Scientist: The target is the co-chaperone DjlA N-terminal domain-containing protein from Myxococcota: MQHPSVNDPARHAEIGLCVLLAVADGDISEGEIGALSSRLGSLVGDEVPAIALGAIVESEISKMSALGPDRYVRTLVDRLPRARRQAALRGALVVAFADGLAPEEERMFRDVAIELGIEGPTADTMLDEVRGGVPGPPSV

The starting binder is this nanobody, numbered sequentially along its chain: EVQLVESGGGLVQTGDSLRLSCAASGSLRLLVGMAWFRQAPGKQRELVARVRSSGRTEYADFAKVRFTISRDTAKQTVYLQMSSLRPEDTAVYYCAVRILIWTYWGQGTQVTVSS

Predicted complex (target, then binder):
Amino acid sequence: MQHPSVNDPARHAEIGLCVLLAVADGDISEGEIGALSSRLGSLVGDEVPAIALGAIVESEISKMSALGPDRYVRTLVDRLPRARRQAALRGALVVAFADGLAPEEERMFRDVAIELGIEGPTADTMLDEVRGGVPGPPSV
Amino acid sequence: EVQLVESGGGLVQTGDSLRLSCAASGSLRLLVGMAWFRQAPGKQRELVARVRSSGRTEYADFAKVRFTISRDTAKQTVYLQMSSLRPEDTAVYYCAVRILIWTYWGQGTQVTVSS
């Protein structure tokens, strides 16, 4: 995770998490893909060209289309070691929150947290950290 | 795989009310929203109303006053309450469910409003 690679499956899965949160409001347009890729460049890969991040986003969207929701989510889980899942989800939430966090985005975030095996209190803490800068009590 | 079964359509008179139901089978995890669309003969399918996973609702202009969308989460069912029906509401009404980037469609239920 700290040594990014264009071919790293864990990095692609992190990008896939951002895509999942981004679709919570509706369709992803070409403009939204570009905006997502730009935010990713600012947060996870300063020296990776925006076009390479865009290609990865489009590749993850293509996988979603080809696999269906259940299979795609399983590929995300399989590509993220347990030890990295909380950090990956936090990063995705920060990217999604750049435009504000809608109630639909919060519900999608909670569904995704369940798929990753992240407990409810931990997910609550992540949301509190993003909403107002006032963290909730630590969970186990 | 989500499957949708619509019911409640039929032949009614101008001014009548009608309630459409759509039951979803399968998992609704990662739900974006549920919606009703309609398609009159020779016209494009158009949104009638949607309910997002948060519970927020949105209506087409023609539906804002006369139609109400609601959801029973426990039954995985979405409803469209239609009142003050007019002949121009005659259409096939389709239920739709959006999970991630996928939209699943029912087969449709006919609503016919006579003068």

Colleague: Every structure and change in binding here comes from prediction, not measurement.

Scientist: What does the first step, R29→Y + I101→H in the binder, do?

Colleague: It is predicted to impair binding, so the starting design remains the parent, the best so far. In that design, R29 in CDR1 forms a salt bridge with target E115, and I101 in CDR3 rests against target V23, M64 and S65. The variant cannot be placed reliably, so either the lost charge or the more polar histidine could be responsible.

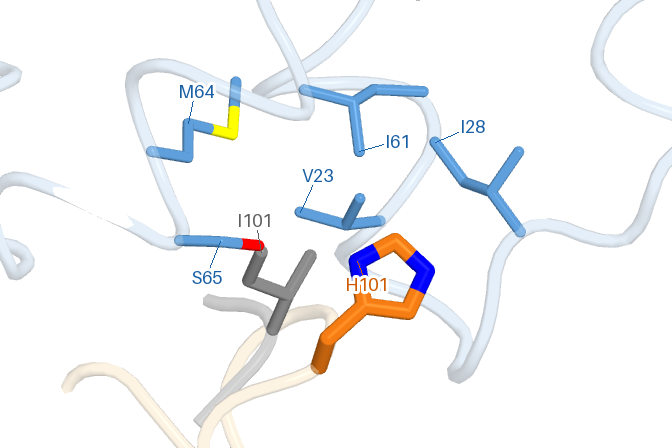
I101→H is overlaid on the parent's pose, with the old side chain gray, the new one orange, and target V23, I28, I61, M64 and S65 blue. In every panel, a dashed line is a polar contact in that particular model; some don't hold up in repeat predictions, and the text doesn't count them.

Scientist: How about L30→A + R56→K?

Colleague: The pair is predicted to destabilize the complex and is dropped. In the parent, L30 in CDR1 lies against target M108, D111 and V112, while R56 in CDR2 pairs with target E104. Alanine offers less hydrophobic surface, and lysine keeps the charge but changes its geometry. Without a dependable pose, their effects remain unclear.

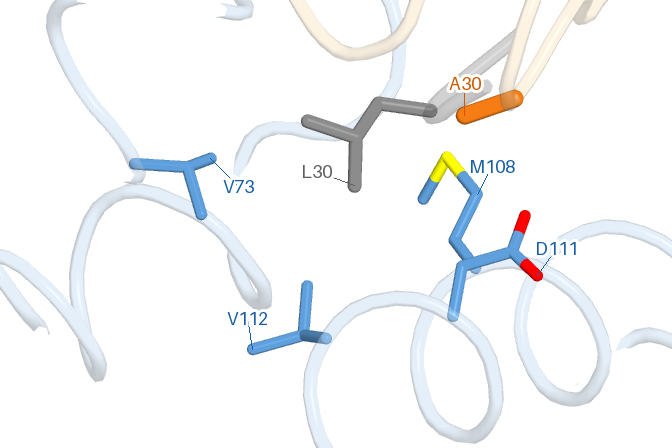
L30→A is shown with target V73, M108, D111 and V112.

Scientist: And I101→L?

Colleague: That is predicted to improve binding greatly, giving a new parent. Leucine keeps isoleucine's contacts with target V23 and M64, though not S65. Elsewhere, binder R29 gains contact with target D111, L100 with target M64, and W102 with target L67. Moving the side chain's branch away from the backbone may let the loop settle better on this hydrophobic patch.

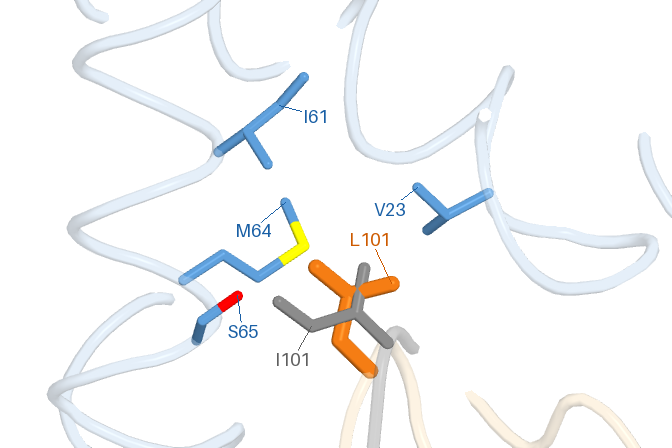
I101→L is shown with target V23, I61, M64 and S65.

Scientist: What happens with R52→L in CDR2?

Colleague: It is predicted to impair binding, so arginine stays. Both side chains touch target E104, but only arginine donates a hydrogen bond to the backbone of target D25. A new contact between binder V32 and D25 apparently cannot compensate.

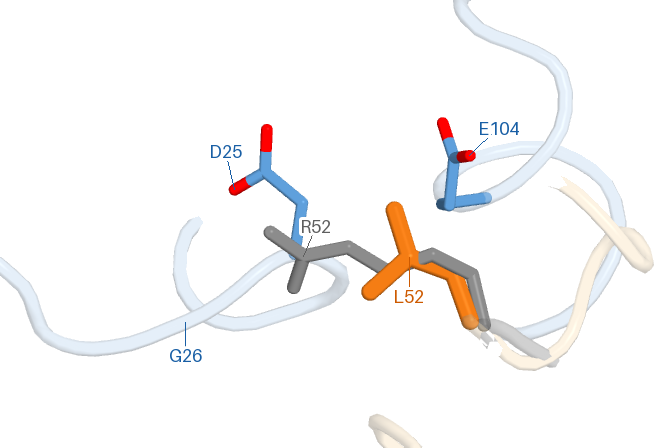
R52→L appears beside target D25, G26 and E104.

Scientist: What about L31→P + S53→A?

Colleague: Together they are predicted to destabilize the complex severely, and neither is kept. Binder L31 in CDR1 only grazes target M108 and D111, as S53 in CDR2 does target E104 and R107. Such light contacts don't explain the result, and the variant's placement is uncertain. Proline might distort CDR1, but its effect isn't isolated.

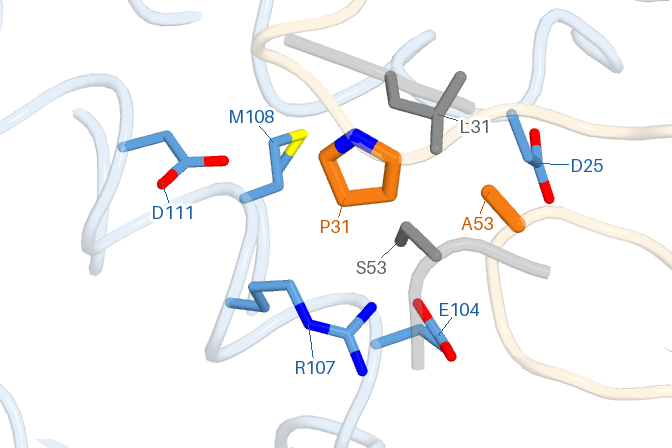
L31→P + S53→A is shown with target D25, E104, R107, M108 and D111.

Scientist: How does L30→F fare?

Colleague: This mutation is predicted to stabilize the complex, and it joins the parent. Phenylalanine preserves leucine's contacts with target M108 and D111, including the hydrogen bond from its own backbone to D111, and also reaches V73, V112 and E115. The larger ring probably covers this partly hydrophobic helical surface more fully.

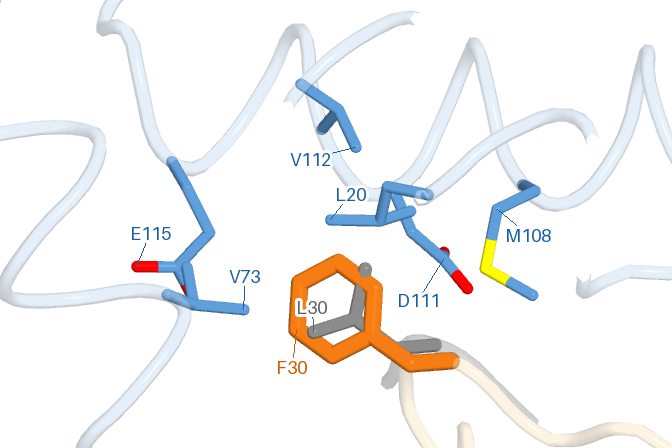
L30→F appears among target L20, V73, M108, D111, V112 and E115.

Scientist: And W102→N, in CDR3?

Colleague: Predicted binding is essentially unchanged, so the parent keeps tryptophan. Its ring lies along target S65, L67, G68 and P69. Asparagine retains the P69 contact and a hydrogen bond to the S65 backbone, while binder R98 and L101 gain packing against target D27 and I61, respectively. The big ring seems dispensable.

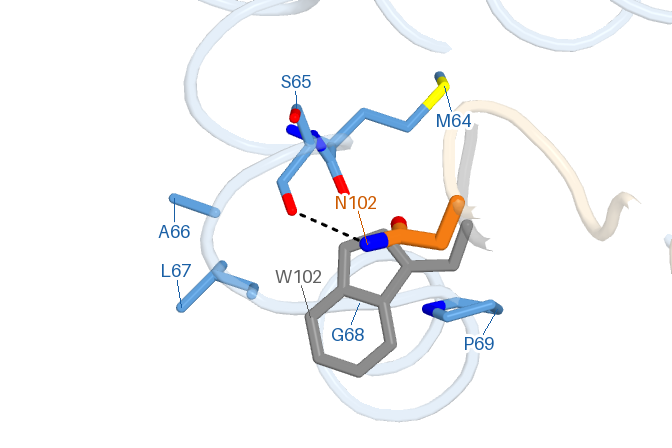
W102→N is shown along target M64 through P69.

Scientist: What comes of L101→Q + Y104→M?

Colleague: This step is predicted to impair binding sharply and is discarded. Where leucine meets target V23, M64 and S65, glutamine merely brushes S65. Binder Y104 skims target P69, whereas methionine finds no lasting partner.

The binder also shifts. Its S53 and L100 gain hydrogen bonds to target D25 and G26, but its F30 and S54 lose theirs to target D111 and E104. A polar amide plausibly suits the hydrophobic patch poorly, though either mutation could contribute.

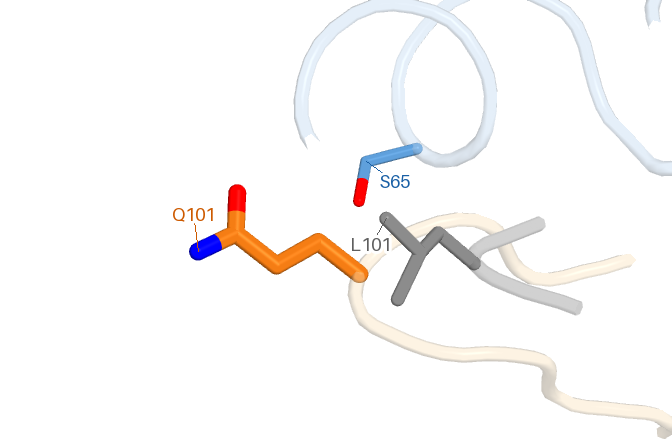
L101→Q is shown near target S65, with the parent overlaid on the new pose.

Scientist: What about R52→D + L101→V?

Colleague: They are predicted to destabilize the complex greatly, leaving the parent as it is. No trustworthy pose emerges. Aspartate cannot donate arginine's hydrogen bond to target D25 and may be repelled by both D25 and E104. Valine, being shorter than leucine, may struggle to reach target V23 and M64.

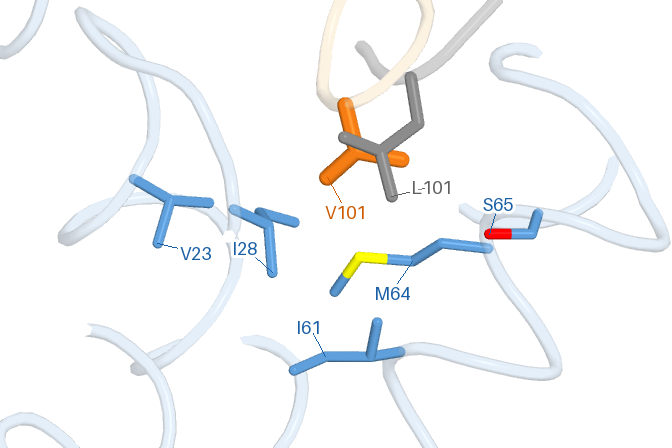
L101→V appears with target V23, I28, I61, M64 and S65.

Scientist: What about G33→F + W102→T?

Colleague: The pair is predicted to improve binding, and both are carried forward. Position 33 in CDR1 makes no consistent target contact before or after. Threonine keeps only the contact with target P69, giving up tryptophan's wider packing and its hydrogen bond to S65, while binder F30 now reaches target L20. These contacts don't clearly explain the gain, and neither mutation can be credited alone.

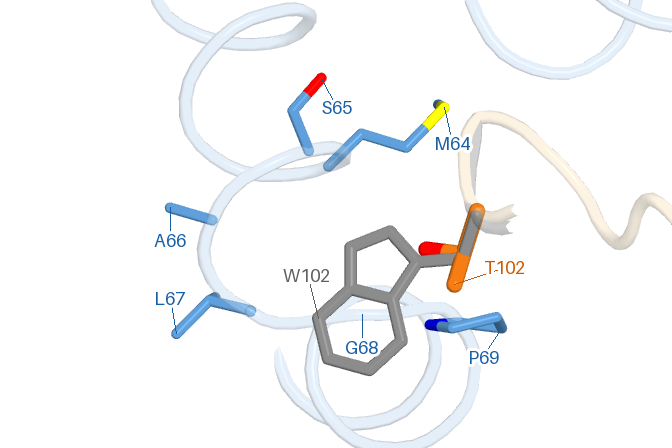
W102→T is shown along target M64 through P69.

Scientist: What does R29→W do?

Colleague: It is predicted to impair binding severely, so R29 stays. Arginine lies against target D111 and forms a salt bridge with E115. The variant has no reliable placement, but a bulky, neutral ring is probably a poor partner for these acidic residues.

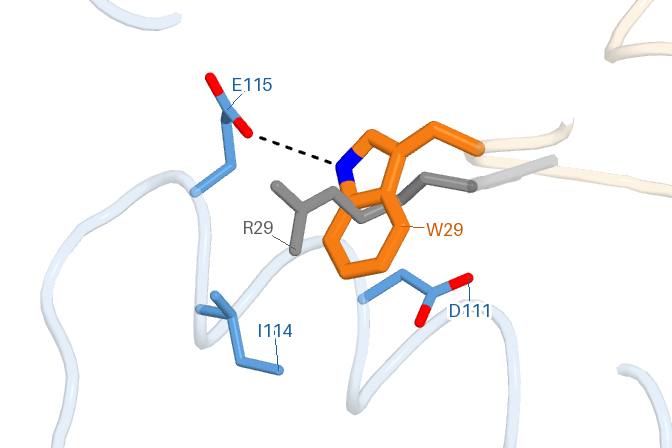
R29→W appears beside target D111, I114 and E115.

Scientist: And S54→N + L100→I?

Colleague: That combination is predicted to destabilize the complex strongly and is set aside. In CDR2, asparagine still touches target P103 and E104 but loses serine's hydrogen bond to E104. In CDR3, isoleucine retains target L20, M64 and P69 but loses M108. Binder R52 also loses its packing against E104, while binder Y104 gains contact with P69. Exact shape may matter at either mutated site.

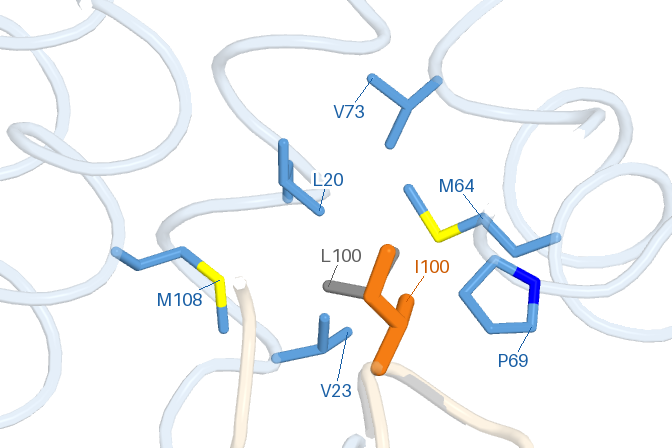
L100→I is shown among target L20, V23, M64, P69, V73 and M108.

Scientist: How does R29→L compare with the parent?

Colleague: It is predicted to impair binding and isn't kept. Leucine maintains contact with target D111 but cannot form the E115 salt bridge, and binder F30 loses touch with target L20. Along with the tryptophan result, this suggests that the positive charge matters.

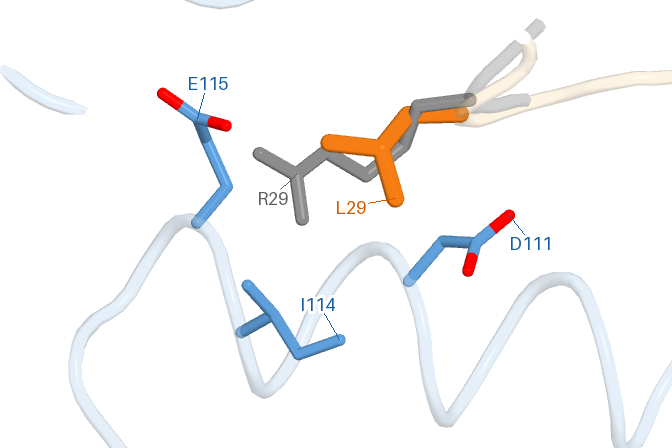
R29→L appears beside target D111, I114 and E115.

Scientist: What happens with L100→N?

Colleague: Asparagine is predicted to destabilize the complex greatly, so leucine remains. In the parent, it nestles among target L20, M64, P69 and M108, all nonpolar. The variant's pose is unresolved, but burying an amide there would likely cost hydrogen bonds to water without replacing them.

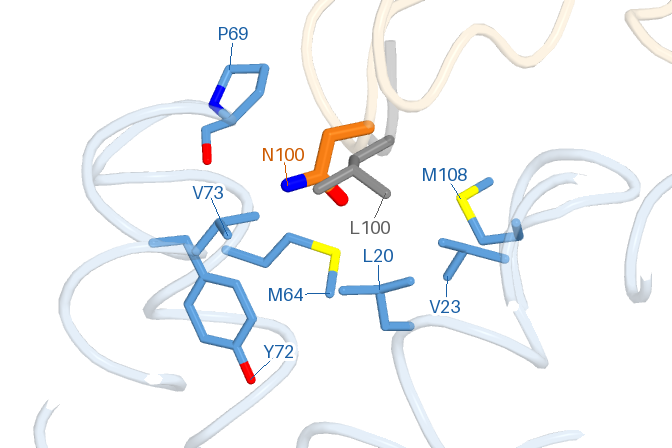
L100→N is overlaid on the parent's pose among target L20, V23, M64, P69, Y72, V73 and M108.

Scientist: And S53→Y?

Colleague: This mutation is predicted to impair binding, and serine is retained. Serine's backbone accepts a hydrogen bond from target R107, while tyrosine both hydrogen bonds with R107 and leans against it. Binder V32 and Y104 gain contacts with target G26 and P69, but binder R52 and S54 lose packing against target E104 and P103. The ring may unsettle its CDR2 neighbors.

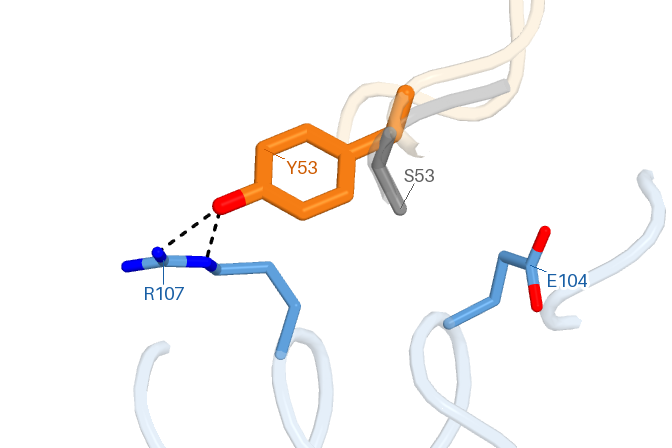
S53→Y is shown with target E104 and R107.

Scientist: Which design comes out best overall?

Colleague: The one carrying L30→F + G33→F + I101→L + W102→T. Its interface is modelled with confidence, and it is predicted to bind far better than the starting design: EVQLVESGGGLVQTGDSLRLSCAASGSLRFLVFMAWFRQAPGKQRELVARVRSSGRTEYADFAKVRFTISRDTAKQTVYLQMSSLRPEDTAVYYCAVRILLTTYWGQGTQVTVSS

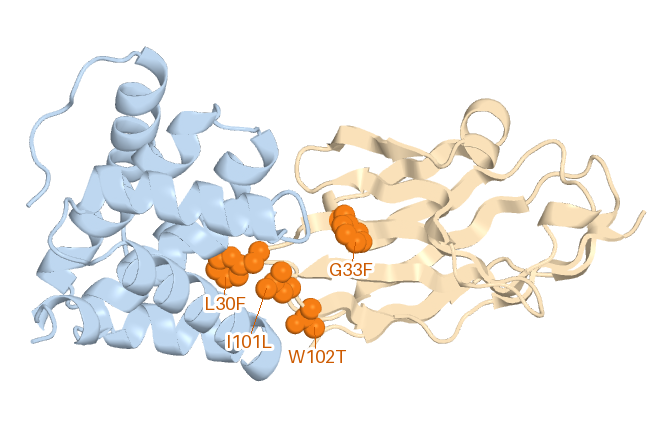
The final complex shows the target in pale blue and the binder in pale orange, with side chains changed from the start as orange spheres.

Scientist: So what does this target want from a binder?

Colleague: The predictions favor well-fitted hydrophobic side chains against its helices: phenylalanine at binder position 30, reaching target V73, M108 and V112, and leucines at 100 and 101, covering target L20, V23, M64 and P69. Around them, they favor arginines facing acidic residues, with binder R29 at target E115 and R52 at target D25. Binder R56 and R98 add salt bridges, though no step isolates their value.

Small serines appear to suit binder positions 53 and 54, and 102 needs no large ring, with threonine there favored alongside F33. The predictions argue against neutral replacements for R29 or R52, bulk at 53 and a polar side chain at 100. Less certainly, since the mutations come in pairs, they also disfavor proline at 31 and polar or shorter side chains at 101.